# Fitting a nanobody to a charged helical surface

How do you get a grip on a surface that is comfortable in water? Our target is the molybdopterin synthase sulfur carrier subunit from a Planctomycetaceae bacterium. The site, built from helices and loops, mixes aspartates, a glutamate and an arginine with small nonpolar side chains. A binder has to cover the nonpolar parts while compensating any polar group that it strips of water.

Here is the target sequence: MTVKVCFEAQLRVAAGVEFVEVPLTDGDSVADVLRAASVAVPASVSDRLFAEDGSVRTSLLIFWNEIPVSARQCSTEGARTGDTIVVCPPIAGG

And here is our starting nanobody, 123 residues long: QVQLVESGGGLAQAGGSLRLSCAASGRTSSLQVTAWFRQPPGKEREFVAAGFSGSSYTYYADSVKGRFTISRDNAKNTVYLQMNSLKPEDTAVYYCAASKRIGPLTPENFDYWGQGTQVTVSS

All the structures and binding effects that follow come from computation, and none from measurement. Residues are numbered sequentially along each chain, without an antibody numbering scheme. Each step mutates the best design so far, which we will call the working design.

## 1. Q32H, S53L and L105A

We begin with a mutation in each binding loop. In CDR1, Q32 hydrogen-bonds to the backbone of target A51 and E52. In CDR2, S53 grazes target D53, and in CDR3, L105 rests on target V39.

Relative to the working design, these mutations make a far poorer predicted binder. No reliable bound arrangement emerges, and we cannot divide the blame among them. We keep the starting sequence.

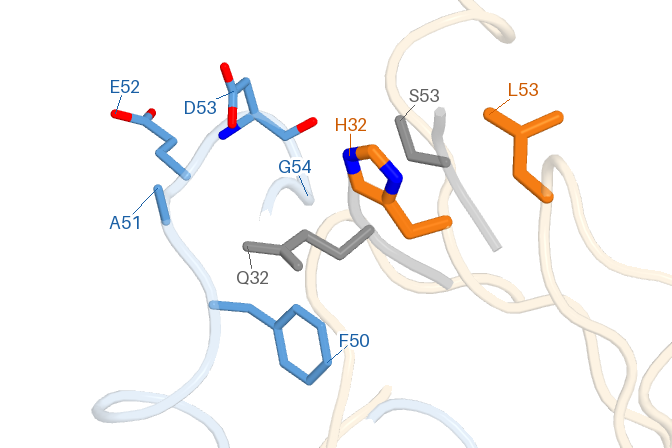
Q32H and S53L near target A51, E52 and D53, with old side chains in gray, new ones in orange and target residues in blue. Each close-up shows one of several predicted models, with close polar atoms joined by dashes; the text counts only contacts that most of the models share.

## 2. P104G

P104, in the binder's CDR3, lies against target V41 and P42. If you make P104G, predicted binding goes down sharply, and the nanobody has no clear placement. Glycine removes the nonpolar ring and frees the backbone, and either change could be costly.

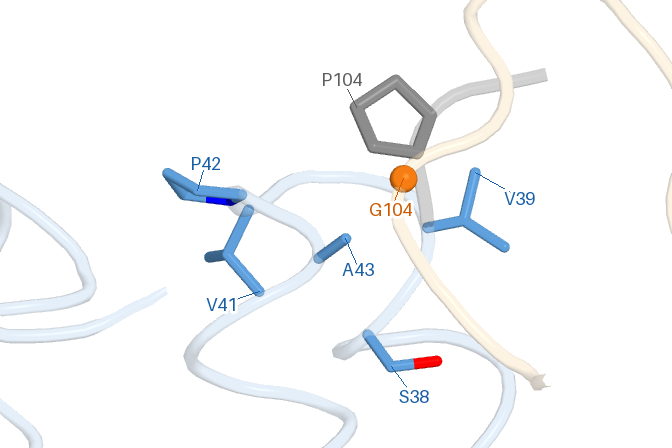
P104G beside target V39, V41 and P42.

## 3. S55T, Y57F and Y59G

Now turn to CDR2. Binder S55 hydrogen-bonds to target D32 and leans on R35, binder Y57 spreads across target D28, D32, R35 and A36, and binder Y59 meets target V39.

Following these mutations, the nanobody is expected to bind much less tightly. Its new contacts are uncertain. We have added a methyl, removed a hydroxyl and deleted an aromatic side chain all at once, so the cause stays open.

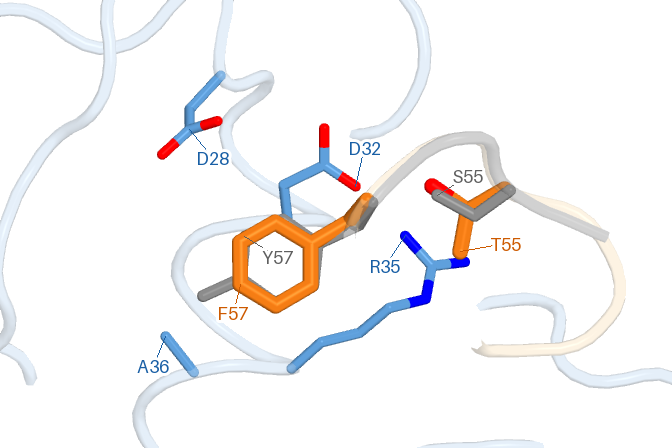
Y57F and S55T, overlaid on the earlier design's pose, with target D28, D32, R35 and A36.

## 4. Q32E

Here binder Q32, the partner of the target backbone at A51 and E52, changes alone. Under Q32E, the computed affinity moves steeply downward, with no dependable pose.

Glutamate has nearly the shape of glutamine, but it cannot donate a hydrogen bond to a backbone carbonyl. It also brings negative charge toward target E52 and D53. Both effects plausibly count.

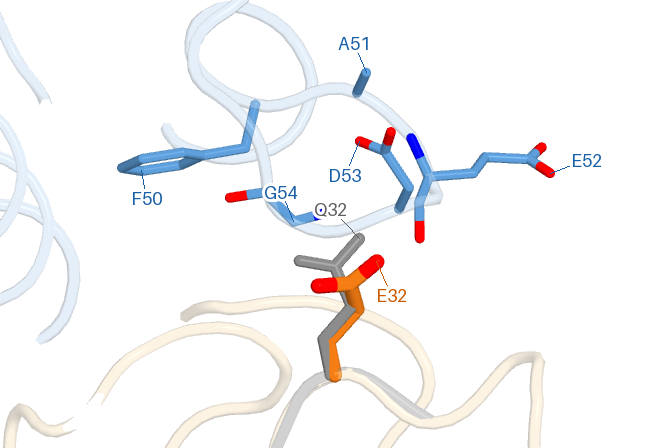
Q32E, overlaid on the earlier design's pose, near target A51, E52 and D53.

## 5. R101Q, G103S and P104N

In CDR3, R101 forms a salt bridge with target D47 and rests on A43. Binder G103 skims target S38, V39, V41 and A43, while binder P104 covers target V41 and P42.

Our model estimates that the three mutations diminish binding, and it cannot place the variant with confidence. Losing a charge pair or a nonpolar ring could explain this, but no mutation is isolated.

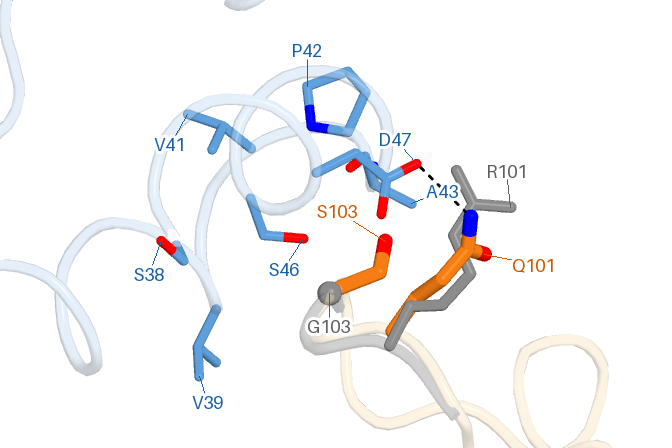
G103S and R101Q with target V41, A43, S46 and D47.

## 6. S53F, I102V and P104I

Binder S53 just reaches target D53. In CDR3, I102 contacts target S38 and F50 and makes a backbone hydrogen bond to S46, while P104 sits on target V41 and P42.

Upon these mutations, the complex is predicted to form more readily, and this becomes our working design. F53 now lies against target D53, V102 keeps target S38, and I104 keeps target V41. Yet several interactions disappear, including the hydrogen bonds to target S46, A51 and D32. A better nonpolar fit might outweigh those losses, but the contacts do not tell us which mutation helps.

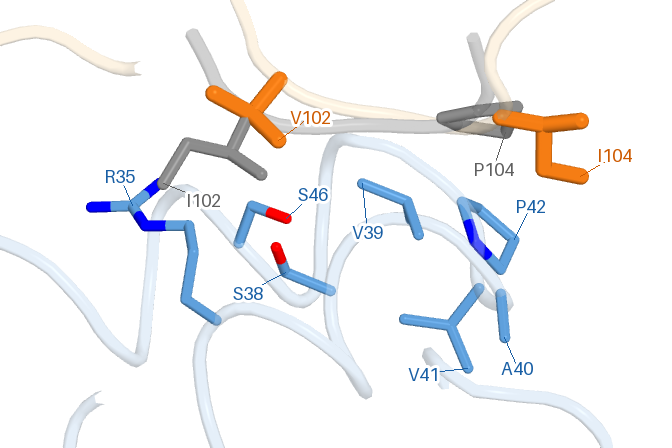
I102V and P104I facing target S38, V41, P42 and S46.

## 7. G54N

The binder's G54, in CDR2, lightly brushes target D53 and the target's own G54. Relative to the working design, G54N makes the nanobody a poorer binder in the prediction.

The asparagine settles against target D53, and binder V102 gains contact with target S46, so added contact alone is no guide. Perhaps this loop needs glycine's backbone freedom. The glycine stays.

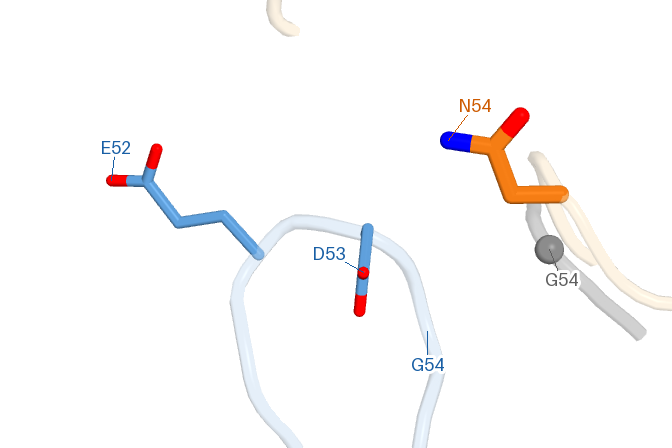
Binder G54N beside target E52, D53 and G54.

## 8. F53I

Next door, binder F53 holds its ring against target D53. If you make F53I, modelled binding goes up, and we carry the isoleucine forward.

I53 makes only glancing contact with target R35, E52, D53 and G54. Binder V102 gains contact with target S46, but that also happened with G54N, so it is not a sufficient explanation. A smaller, branched side chain may be easier to accommodate beside this acidic loop.

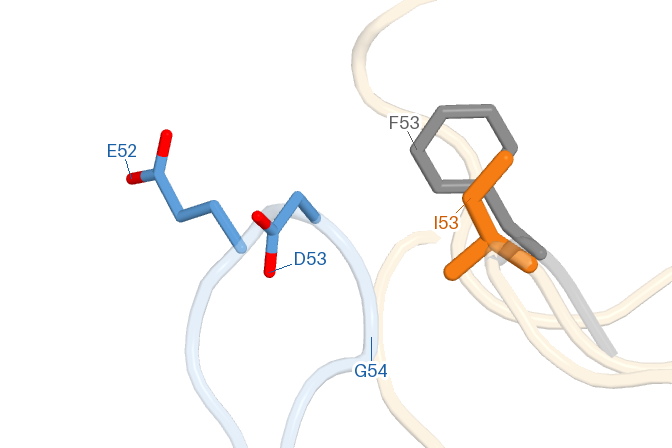
F53I next to target E52, D53 and G54.

## 9. Q32L, Y59F and N109R

In our working design, Q32 hydrogen-bonds to the backbone of target E52, Y59 rests on target V39, and N109, in CDR3, has no lasting target contact.

Following these mutations, the nanobody is predicted to bind far less tightly, and its position becomes uncertain. Leucine cannot make the glutamine's hydrogen bond, which makes Q32L a suspect, although the other two could contribute.

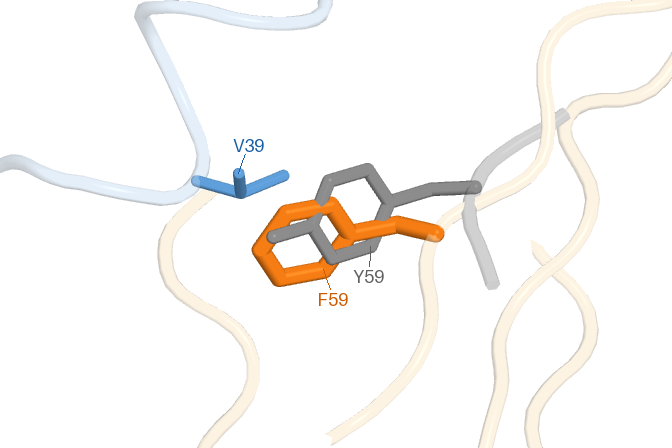
Y59F beside target V39.

## 10. Q32L

Now take Q32L by itself, replacing the binder amide that reaches the backbone of target E52. Under this mutation, predicted affinity moves a long way downward.

L32 only grazes target E52 and G54, and binder V102 loses its contact with target S46. Put this beside Q32E: two side chains of roughly glutamine's size, neither able to donate a hydrogen bond. The likely requirement is the amide itself.

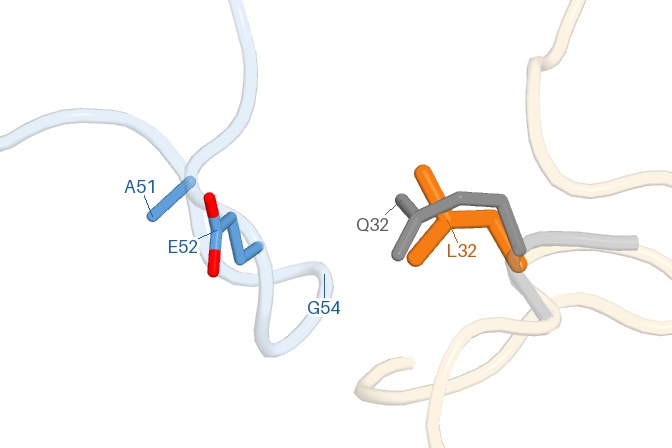
Q32L near target A51, E52 and G54.

## 11. Y57V

Binder Y57 lies along a target helix, across D32, R35 and A36. Our model estimates that Y57V greatly diminishes binding, and it offers no trustworthy pose. Valine is nonpolar but short, and it probably cannot span neighboring helical turns as a broad, flat ring can.

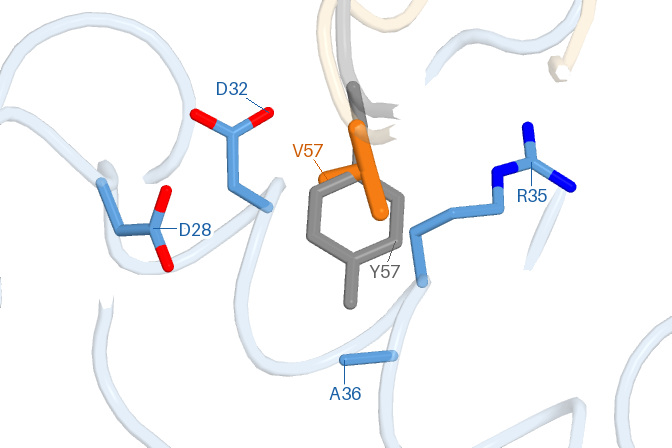
Y57V with target D28, D32, R35 and A36.

## 12. I53L, Y57N and R101Y

Binder I53 sits loosely by target R35 and the loop around D53. Binder Y57 covers target D32, R35 and A36, and binder R101 touches target A43 while pairing with D47.

Upon these mutations, the modelled complex forms much less readily. We have no reliable contacts to inspect. Giving up both the ring at 57 and the salt bridge is a plausible cause, though their shares are unknown.

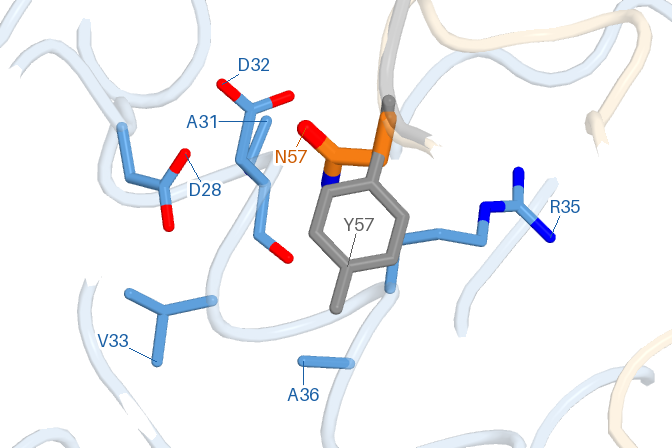
Y57N, overlaid on the earlier design's pose, near target D32, R35 and A36.

## 13. I104G

Back in CDR3, I104 presses against target V41. If you make I104G, computed binding goes down a great deal, leaving no well-defined pose.

Glycine has now replaced both proline and isoleucine here, with the same result. Since isoleucine is accepted, proline's ring seems dispensable, and the position probably needs nonpolar bulk or a backbone less mobile than glycine's.

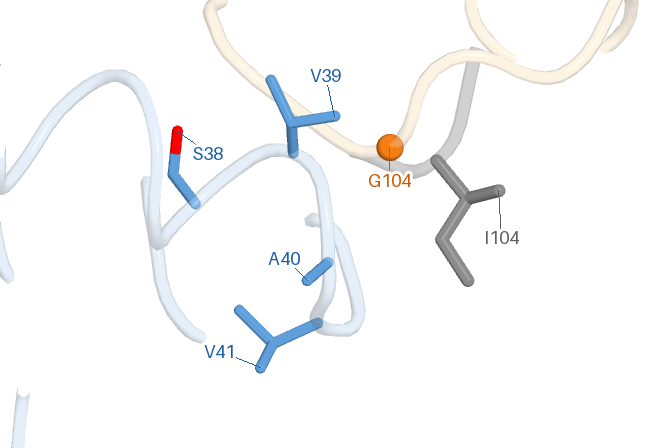
I104G beside target V39, A40 and V41.

## 14. G54L, G103M and I104P

Binder G54 brushes target D53, binder G103 skims target S38, V39, V41 and A43, and binder I104 meets target V41. Following these mutations, we expect much weaker binding from the prediction.

The variant finds no convincing placement. Proline was accommodated at 104 in the starting design, so crowding at the two former glycines is a reasonable guess, but this step cannot establish it.

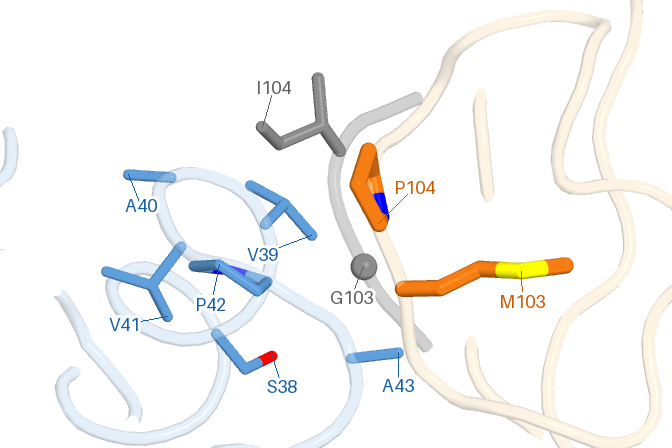
G103M and I104P, overlaid on the earlier design's pose, along target S38 through A43.

## 15. V102L, G103S and I104G

These are consecutive CDR3 residues. V102 contacts target S46, G103 lies lightly over target S38, V39, V41 and A43, and I104 rests on target V41.

Under the three mutations, the modelled affinity falls steeply, and the bound geometry is unresolved. I104G did as much alone, so it could account for the loss. We learn little about its two companions.

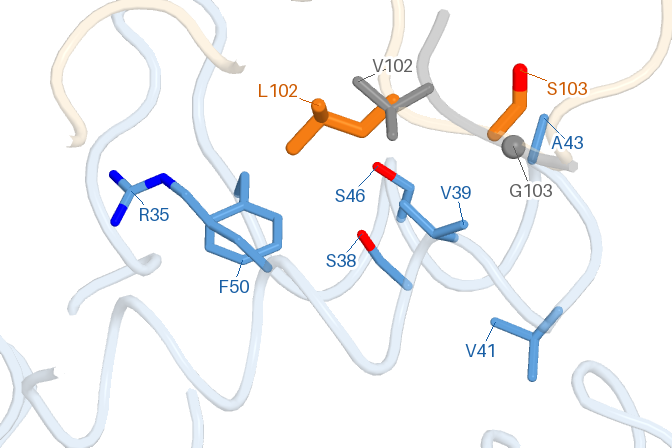
V102L and G103S with target S38, V41, A43 and S46.

## 16. Y59L

Y59, in CDR2, puts its ring against target V39. Our model estimates that Y59L leaves binding about the same.

The leucine only just reaches V39, so close aromatic contact from this position seems optional, perhaps because binder F52 and L105 also cover that valine. With no clear gain, the working design keeps tyrosine.

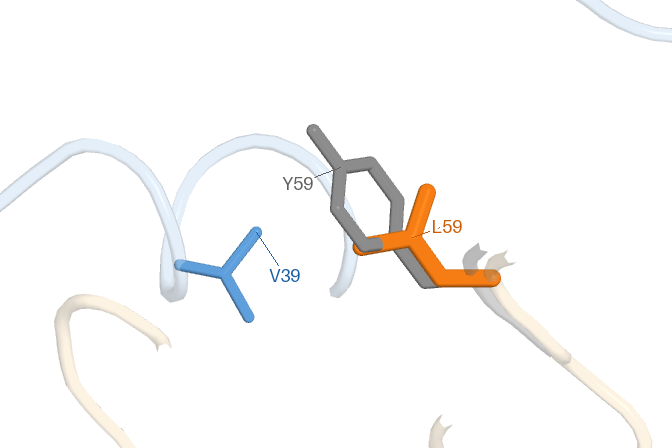
Y59L next to target V39.

## 17. Y57N

We return to binder Y57, over target D32, R35 and A36, and this time asparagine comes alone. Upon Y57N, the complex is predicted to form far less readily, with no settled pose.

A small polar side chain thus fares like the small nonpolar valine. What both lack is the ring's reach and area, which is probably what this helix needs.

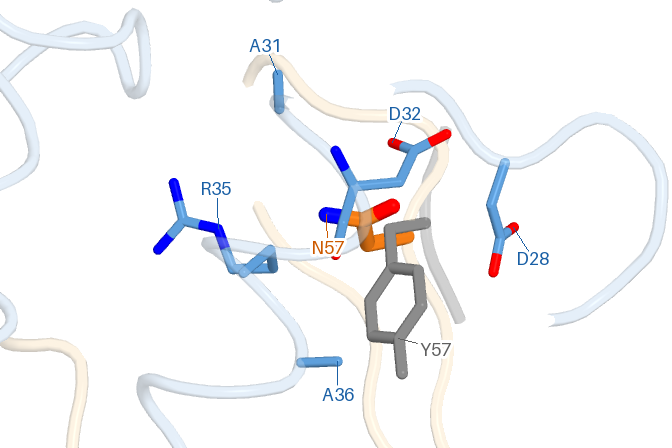
Y57N, overlaid on the earlier design's pose, with target D28, D32, R35 and A36.

## 18. L105N

L105, in CDR3, makes a nonpolar contact with target V39. Relative to the working design, L105N makes a much poorer predicted binder.

We cannot assign new contacts with confidence. Asparagine is close to leucine in size, so polarity is the likely problem: an amide gives up water and gets no hydrogen bond back from a valine side chain.

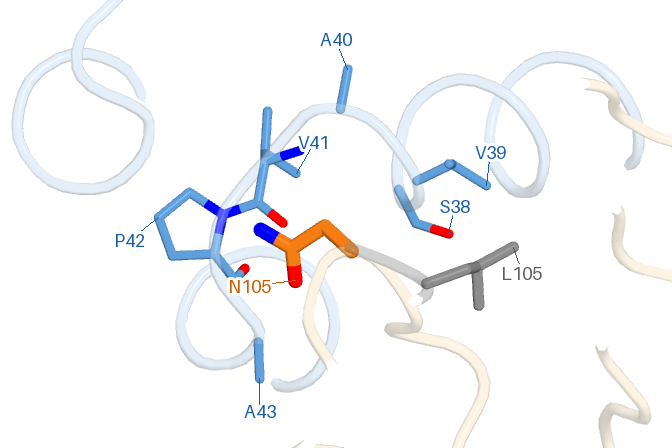
L105N near target S38, V39 and A40.

## 19. G103S

Binder G103 lightly touches target S38, V39, V41 and A43. If you make G103S alone, predicted binding goes up, and the serine joins the working design.

S103 hydrogen-bonds to the backbone of target V41 and A43 and nestles against A43. On either side, binder V102 regains its backbone hydrogen bond to target S46, and binder I104 gains contact with target A40. A small hydroxyl seems to satisfy the target backbone and help seat the loop. Notice that the same mutation was present in steps 5 and 15, where its companions presumably masked any benefit.

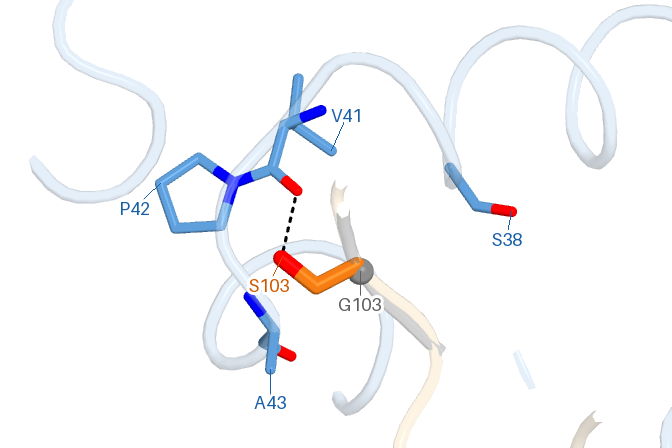
G103S with target S38, V41, P42 and A43.

## The resulting design and what the target asks for

The best design overall carries S53I, I102V, G103S and P104I. It is predicted to bind far better than the start, with moderate confidence in the modelled interface.

Here is its sequence: QVQLVESGGGLAQAGGSLRLSCAASGRTSSLQVTAWFRQPPGKEREFVAAGFIGSSYTYYADSVKGRFTISRDNAKNTVYLQMNSLKPEDTAVYYCAASKRVSILTPENFDYWGQGTQVTVSS

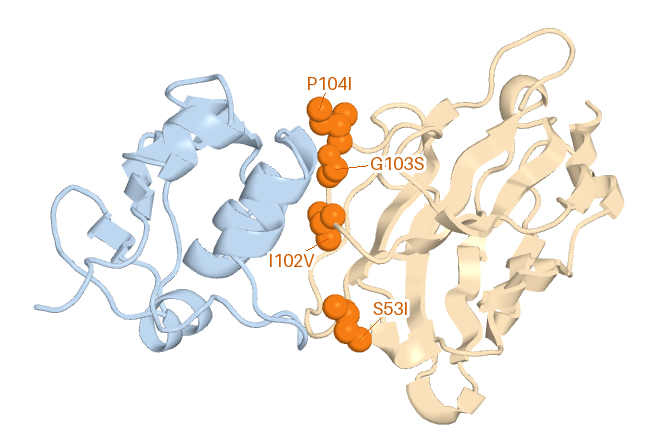
The whole final complex, with the target in pale blue, the binder in pale orange and side chains that differ from the start as orange spheres.

So what does this target want? First, the predictions favor neutral polar side chains that reach its backbone: glutamine at binder position 32 for target E52, and serine at 103 for target V41 and A43. Second, they favor coverage of its helical surface, with the broad ring of Y57 over target D32, R35 and A36, nonpolar bulk at 104 near target A40 and V41, and leucine at 105 on target V39. At binder position 53, beside target D53, they prefer isoleucine to phenylalanine, while position 59 accepts tyrosine or leucine.

The modelled interface also includes binder F52 on target R35 and V39, binder V102 against target S38 and S46, and the salt bridge from binder R101 to target D47, although no step tests these positions alone.

The predictions argue against a carboxylate or a purely nonpolar side chain at binder position 32, asparagine in place of glycine at 54, a small residue at 57, glycine at 104 and an amide at 105. They favor a binder that keeps the target's nonpolar patches covered and places its hydrogen-bonding groups where the target's backbone can meet them.